Student: The target is a PTS EIIA type-1 domain-containing protein from Fusobacteriota, possibly just one domain of it.

Target sequence: MSLKDVFKKNKEILIYSPLKGEVLDLNKVPDNVFTSNIIGDGCAIIPEPGEICAPISSKVEIFKTNHLLIFEPKKGVYIVIHFGVGTSLLGGKGFERIVELSPKKMVEAGDKLVSYDLDYLKENAKSIITPIIISDDNVDHIELLVNPGGKVDIGTPLMKVTLK

Starting minibinder: MDELMAKVFEALKAGNIKKAESLLISVKGIDKGMVRILALLVNDYPDMGADEFFKSEETREFIRDIIEKLKKVEGQEELVERLEKAVEKAEQ

The predicted pose of the binder on its target:
């Protein structure tokens, strides 16, 4: 393995699906902050009933309302899971924290973090469509490993991120 | 509220991410990803003003993470102190 091959591998991040559901293009999310790519690039999932699980082993910030999860697998690289649209305004209703984070806030890929009441969220949020975004200026490109319309389970390889 | 953070909030509220980035890029320890997450939070809580935003329970965890990262940067003690005072006051 050459030094160039080692640097190439260190520039790649594999993201596993945090949700069971159907993959969508990010441009299908009904909120301009996501479709404009201002936050970053990625994809979205139409979730099926289940839990939000860690897409990667890393430090995590789970907001008190449980609708927003931010993972930092590398310094300055953020993976953002924003469950649904308009869900911030529900004050945590429809979500339940099921993980008990250590003080270091480290999780392993596949760990169950938050449960959601999909029926409640369908009734009370603008949308259940859930963007999964890489917020980093150093992203060279993102390879979607499941085509839009495809089904995923927890732990299905979802995106491969190549950093600049 | 810190004059810098108020300018950052105003830029984010206006949708001017690049201005917010330029205001913060000189602050060692803050990266562009953090600024974009701040923009997301401003969008999530459209009725919050600057004081409420930086003191709110909804944003507190992320603001504390910013403060933690800034503590690792020499020469940012005044900004860290101002942010810590804002968070502490909100918790009182």
């Amino acid at each position: 393995m050459s030094l160039k091959d080692v640097f190439k591998k260190n520039k790649e991040i594999l993201i596993y699906s945090p949700l069971k559901g159907e993959v969508l293009d990010l441009n299908k999310v009904p909120d301009n902050v996501f479709t404009s790519n201002i936050i970053g690039d990625g994809c979205a999932i139409i979730p099926e009933p289940g839990e939000i699980c860690a897409p990667i082993s890393s430090k995590v910030e789970i907001f008190k309302t449980n609708h927003l999860l931010i993972f930092e697998p590398k310094k300055g690289v953020y993976i953002v899971i924003h469950f649904g649209v308009g869900t911030s305004l529900l004050g945590g209703k429809g979500f339940e924290r099921i993980v008990e984070l250590s003080p270091k806030k480290m999780v392993e890929a596949g760990d169950k973090l938050v449960s959601y009441d999909l029926d409640y969220l369908k009734e009370n949020a603008k949308s259940i469509i859930t963007p999964i975004i890489i917020s980093d200026d150093n992203v060279d490109h993102i390879e979607l490993l499941v085509n839009p319309g495809g089904k995923v389970d927890i732990g299905t390889p979802l995106m491969k991120v190549t950093l600049k | 509220m810190d004059e810098l953070m108020a300018k950052v909030f105003e830029a984010l509220k206006a949708g001017n991410i690049k201005k917010a980035e330029s205001l913060l890029i000189s602050v060692k320890g803050i990266d562009k990803g953090m600024v974009r997450i701040l923009a997301l939070l401003v969008n999530d809580y459209p009725d919050m003003g600057a004081d409420e935003f930086f003191k709110s329970e909804e944003t507190r965890e992320f603001i504390r993470d910013i403060i933690e990262k800034l503590k690792k940067v020499e020469g940012q003690e005044e900004l860290v102190e101002r942010l810590e005072k804002a968070v502490e006051k909100a918790e009182q």

Where does this 92-residue binder sit?

Tutor: It covers a hydrophobic patch that includes the target's Phe34, Ile39, Phe63, Leu68 and Tyr78, bordered by histidines and charged residues. The binder's third and fifth helices supply most of the contacts. All structures and binding outcomes here come from a model, not from measurement.

Student: What happens when the binder takes the substitution lysine 69 to arginine?

Tutor: That candidate outperforms the start in silico and becomes the incumbent, the design that later substitutions build on. Lys69, in helix 5, forms a salt bridge with target Glu72. Arginine keeps it and adds a hydrogen bond to target Tyr78, probably because its broad charged tip can reach both. Binder Arg36 also gains a hydrogen bond to the backbone of target Asp136.

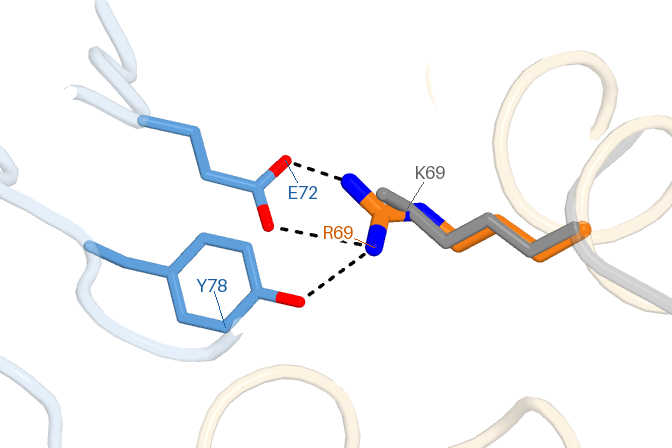
Lysine 69 to arginine, with the old side chain gray, the new one orange, and target Glu72 and Tyr78 blue. Throughout, dashed lines are the polar contacts of just the one model drawn; the text follows the consensus of the predictions, so the two can differ.

Student: What about arginine 36 to tyrosine with leucine 41 to phenylalanine?

Tutor: The pair is predicted to be severely damaging. In the incumbent's helix 3, Arg36 lies against target Ile39 while bonding to Asp136, and Leu41 meets target Phe63. With both aromatic rings, the binder cannot be placed reliably, so contacts cannot say which is responsible.

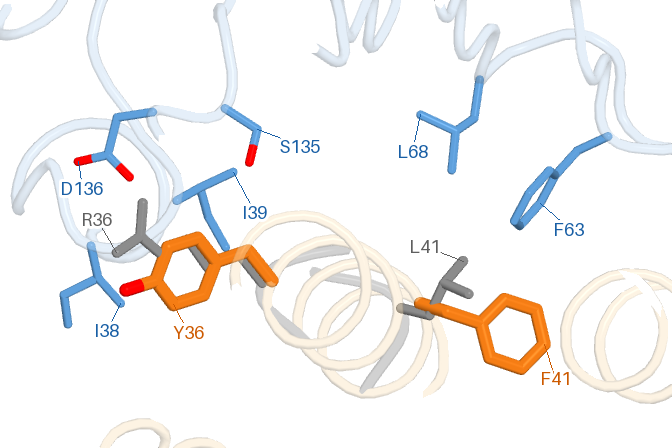
Arginine 36 to tyrosine and leucine 41 to phenylalanine, near target Ile39, Phe63 and Asp136.

Student: And aspartate 31 to leucine?

Tutor: It underperforms badly in silico. The binder's Asp31, in a loop, rests against target Tyr78 and hydrogen-bonds to it. Leucine cannot form that bond and finds no lasting contact, which suggests this spot needs a polar partner for the tyrosine.

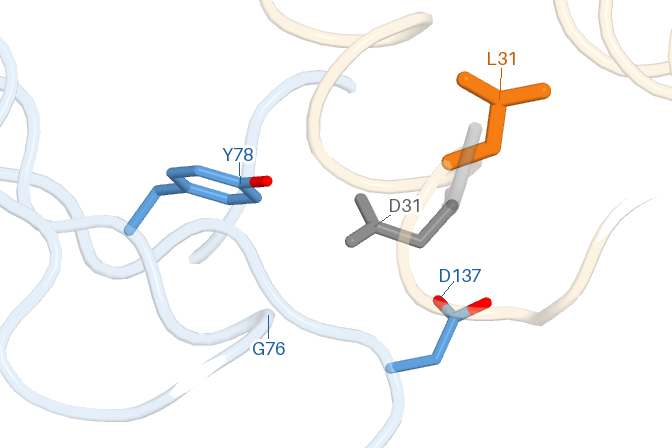
Aspartate 31 to leucine, with target Gly76, Tyr78 and Asp137.

Student: How does leucine 40 to methionine fare with arginine 69 to lysine?

Tutor: Together they are predicted to destabilize the complex. Leu40, in helix 3, nestles among target Phe34, Ile39, Leu68 and His82, and methionine additionally reaches Val80. Returning to lysine gives up the bond to target Tyr78, and binder Arg36 loses its backbone bond. That reversal could explain the loss, leaving methionine's own effect unclear.

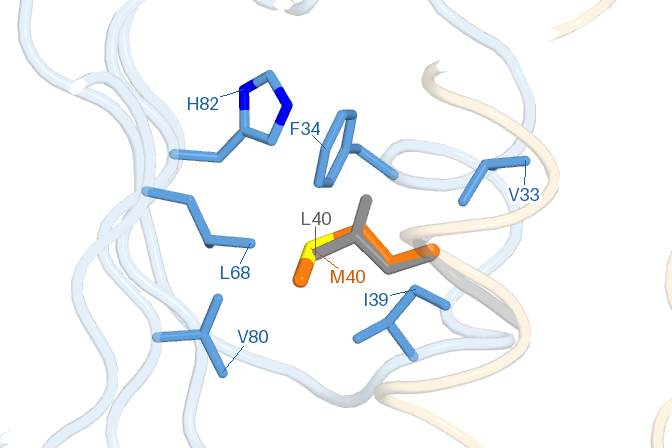
Leucine 40 to methionine, among target Phe34, Ile39, Leu68, Val80 and His82.

Student: What does glutamate 61 to glutamine do?

Tutor: It is predicted to be tolerated, with no real gain, so the incumbent stays. The binder's Glu61, in helix 5, sits against the target's own Glu61. Glutamine replaces that like-charge pairing with a hydrogen bond and also bonds to the backbone of target Ile62 and Lys64. These attractive contacts do not explain the flat result.

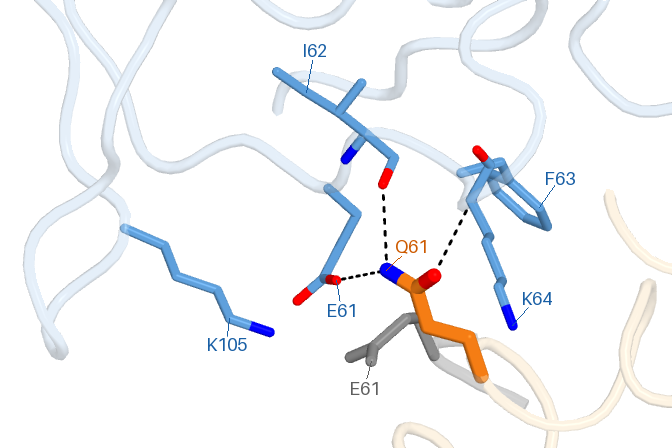
Glutamate 61 to glutamine, beside target Glu61, Ile62 and Lys64.

Student: And lysine 32 to arginine with leucine 41 to isoleucine?

Tutor: This candidate is predicted to destabilize the complex greatly. Arg32, in helix 3, keeps lysine's contact with target Asp137 and adds a salt bridge, while Ile41 still meets target Phe63. Binder Arg36 loses its backbone bond. Isoleucine branches close to the backbone and may suit the helix poorly, but neither substitution is isolated.

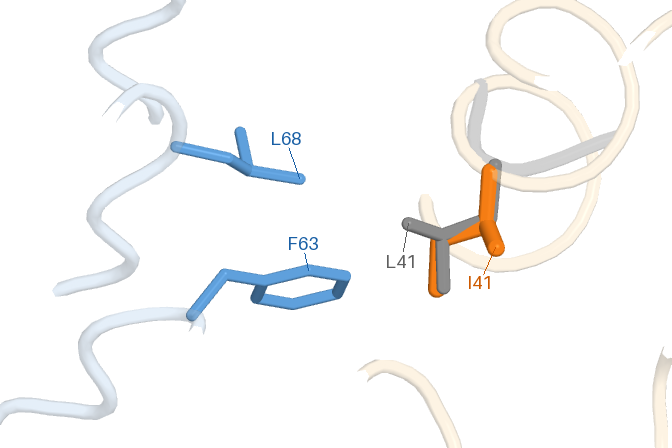
Leucine 41 to isoleucine, with target Phe63 and Leu68.

Student: What about leucine 41 to tyrosine?

Tutor: It underperforms in silico. Tyrosine still touches target Phe63, but the surrounding contacts shift. Despite gains such as a bond from binder Tyr45 to target Thr65, binder Arg36 and Asn43 lose hydrogen bonds, and Leu40 parts from target Ile39. The larger ring may nudge helix 3 out of its fit.

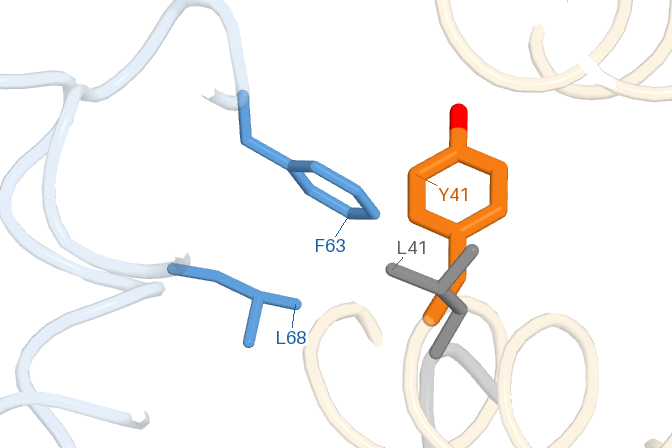
Leucine 41 to tyrosine, with target Phe63 and Leu68.

Student: How does serine 56 to valine fare with glutamate 61 to glutamine?

Tutor: The pair is predicted to be advantageous, and both enter the incumbent. Gln61 again trades like-charge proximity for hydrogen bonds, and now touches target Phe63. Binder Glu58 gains contacts with target Phe63 and Thr65, although helix 3 loses some hydrophobic contact. Neither serine nor valine at loop position 56 steadily touches the target. Since glutamine alone makes little difference, valine may act indirectly, perhaps by positioning helix 5.

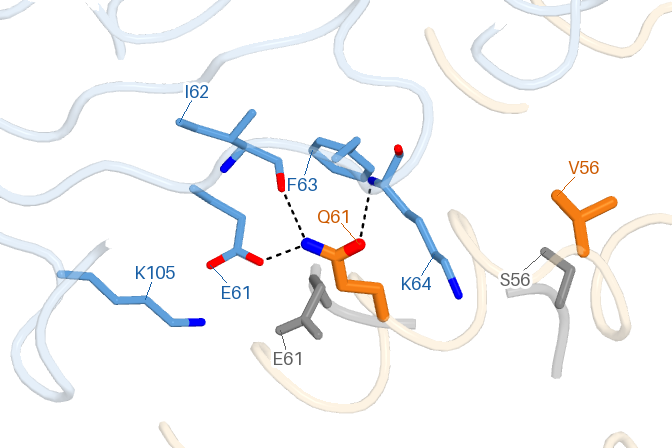
Glutamate 61 to glutamine and serine 56 to valine, with target Glu61, Ile62, Phe63 and Lys64.

Student: And alanine 39 to serine?

Tutor: It is predicted to be highly damaging. Ala39, in helix 3, only grazes target Ile39, and serine brushes both Ile38 and Ile39. A hydroxyl may be costly beside those greasy side chains, though such light contacts hardly explain the size of the loss.

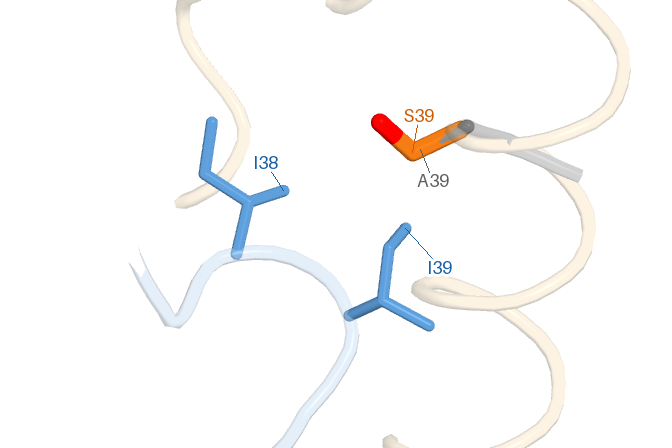
Alanine 39 to serine, beside target Ile38 and Ile39.

Student: What about lysine 32 to proline with leucine 40 to methionine?

Tutor: In silico, this candidate underperforms. Proline keeps the contact with target Asp137 but lacks a complementary charge. Methionine adds target Ile39, Leu68 and Val80 to leucine's current neighbors, Phe34 and His82. Either substitution could be responsible, and more contact evidently need not mean a better design.

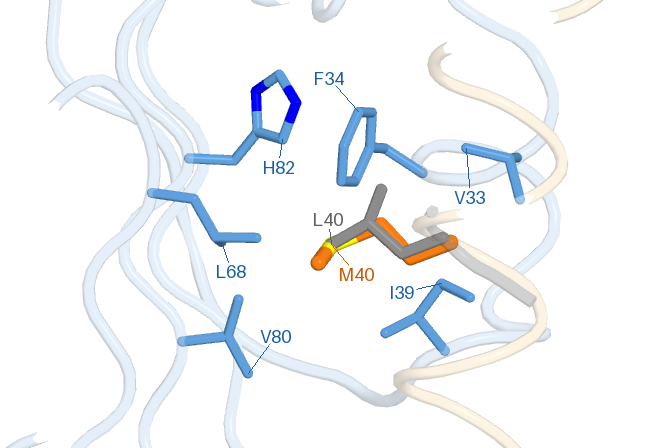
Leucine 40 to methionine, among target Phe34, Ile39, Leu68, Val80 and His82.

Student: What does glutamate 10 to tyrosine do?

Tutor: It is predicted to be neutral and is not kept. Neither side chain at this helix 1 position holds a contact with the target, which fits the result.

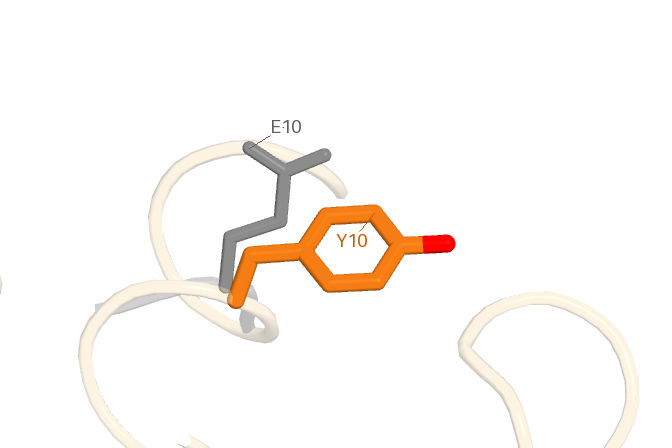
Glutamate 10 to tyrosine, with no target residue close enough to draw.

Student: And aspartate 44 to histidine with glutamate 58 to threonine?

Tutor: They are predicted to destabilize the complex severely. Asp44, in helix 3, hydrogen-bonds to target His67 and His82 and, through its backbone, to Ser88. Of those bonds, histidine keeps only the one to His82. In helix 5, Thr58 retains target Phe63 but loses glutamate's hold on Thr65. Binder Asn43 and Tyr45 also lose contacts. Thinning these polar networks is a plausible cause, though the blame cannot be divided.

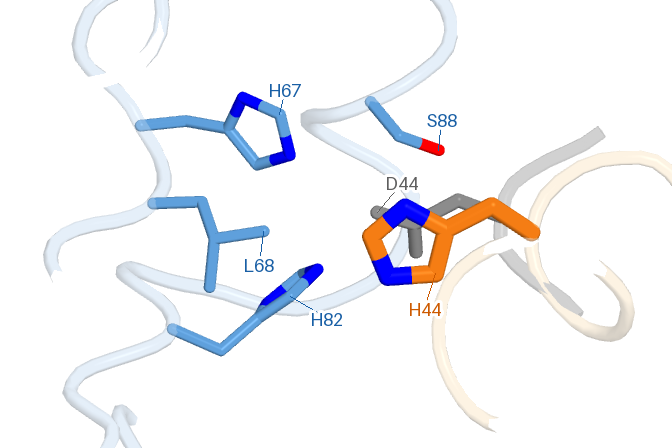
Aspartate 44 to histidine, with target His67, His82 and Ser88.

Student: How does phenylalanine 62 to valine fare?

Tutor: It is predicted to be damaging. Both side chains reach target Phe63 from helix 5, but with valine, binder Leu41 leaves that ring, Glu57 loses its salt bridge to target Lys64, and Glu58 loses its bond to target Thr65. Phenylalanine's bulk probably supports these neighbors.

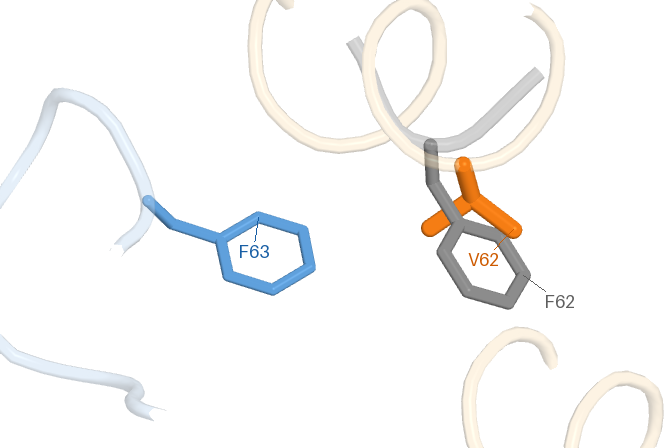
Phenylalanine 62 to valine, beside target Phe63.

Student: What about glutamate 10 to tyrosine with aspartate 65 to serine?

Tutor: This candidate outperforms the incumbent in silico and replaces it. Position 10 still makes no lasting target contact. Asp65, in helix 5, presses a negative charge against target Glu61, whereas the small, neutral serine only skims it. Binder Leu40 also regains target Leu68. Because Tyr10 alone is neutral, relief of repulsion is the likelier explanation.

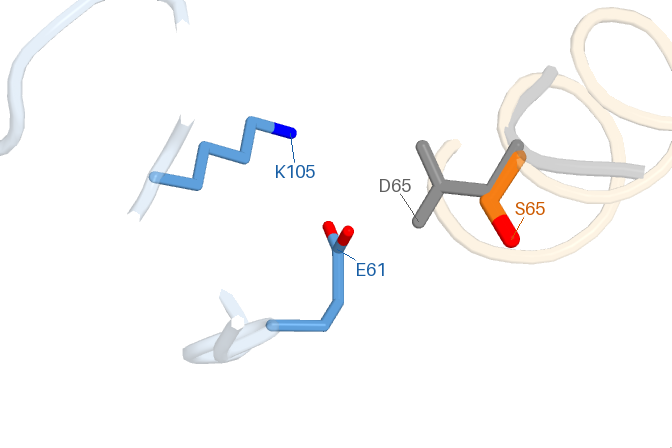
Aspartate 65 to serine, with target Glu61 and Lys105.

Student: And arginine 36 to asparagine with leucine 40 to glutamate?

Tutor: That pair underperforms by a wide margin in silico. In the incumbent, Arg36 touches target Ile39 and forms a salt bridge with Asp137, while Leu40 sits against target Phe34, Leu68 and His82. The candidate has no dependable bound arrangement to inspect. Losing the salt bridge or burying a charge in a hydrophobic pocket could each contribute.

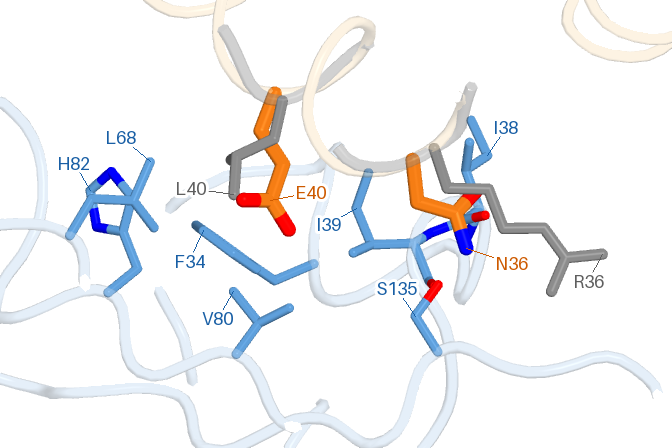
Leucine 40 to glutamate and arginine 36 to asparagine, laid onto the incumbent's pose near target Phe34, Ile39, Leu68 and His82.

Student: Which design comes out best overall?

Tutor: The one combining glutamate 10 to tyrosine, serine 56 to valine, glutamate 61 to glutamine, aspartate 65 to serine and lysine 69 to arginine. It far outperforms the start in silico, and its interface is confidently predicted.

Final sequence: MDELMAKVFYALKAGNIKKAESLLISVKGIDKGMVRILALLVNDYPDMGADEFFKVEETRQFIRSIIERLKKVEGQEELVERLEKAVEKAEQ

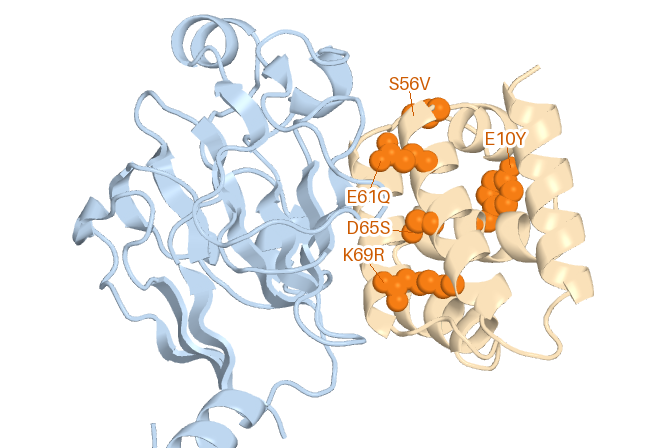
The whole final complex, with the target pale blue, the binder pale orange, and side chains that differ from the start as orange spheres.

Student: So what does this target want from a binder?

Tutor: The predictions favor a hydrophobic center, with binder Leu40 by target Phe34, and binder Leu41 and Phe62 against target Phe63. Around it they favor matched polar partners: binder Asp31 for target Tyr78, and Arg69 for target Glu72 and Tyr78. Arg36 by target Asp137 and Asp44 by the target histidines look worth keeping, though they, like Leu40, change only in paired substitutions. Near target Glu61, the favored design has neutral Gln61 and Ser65 in place of acids, with Val56 in the preceding loop.

On the binder, the predictions argue against leucine at 31, serine at 39, tyrosine at 41 and valine at 62. Helix 3 deserves the most caution, since every candidate that alters it underperforms in silico.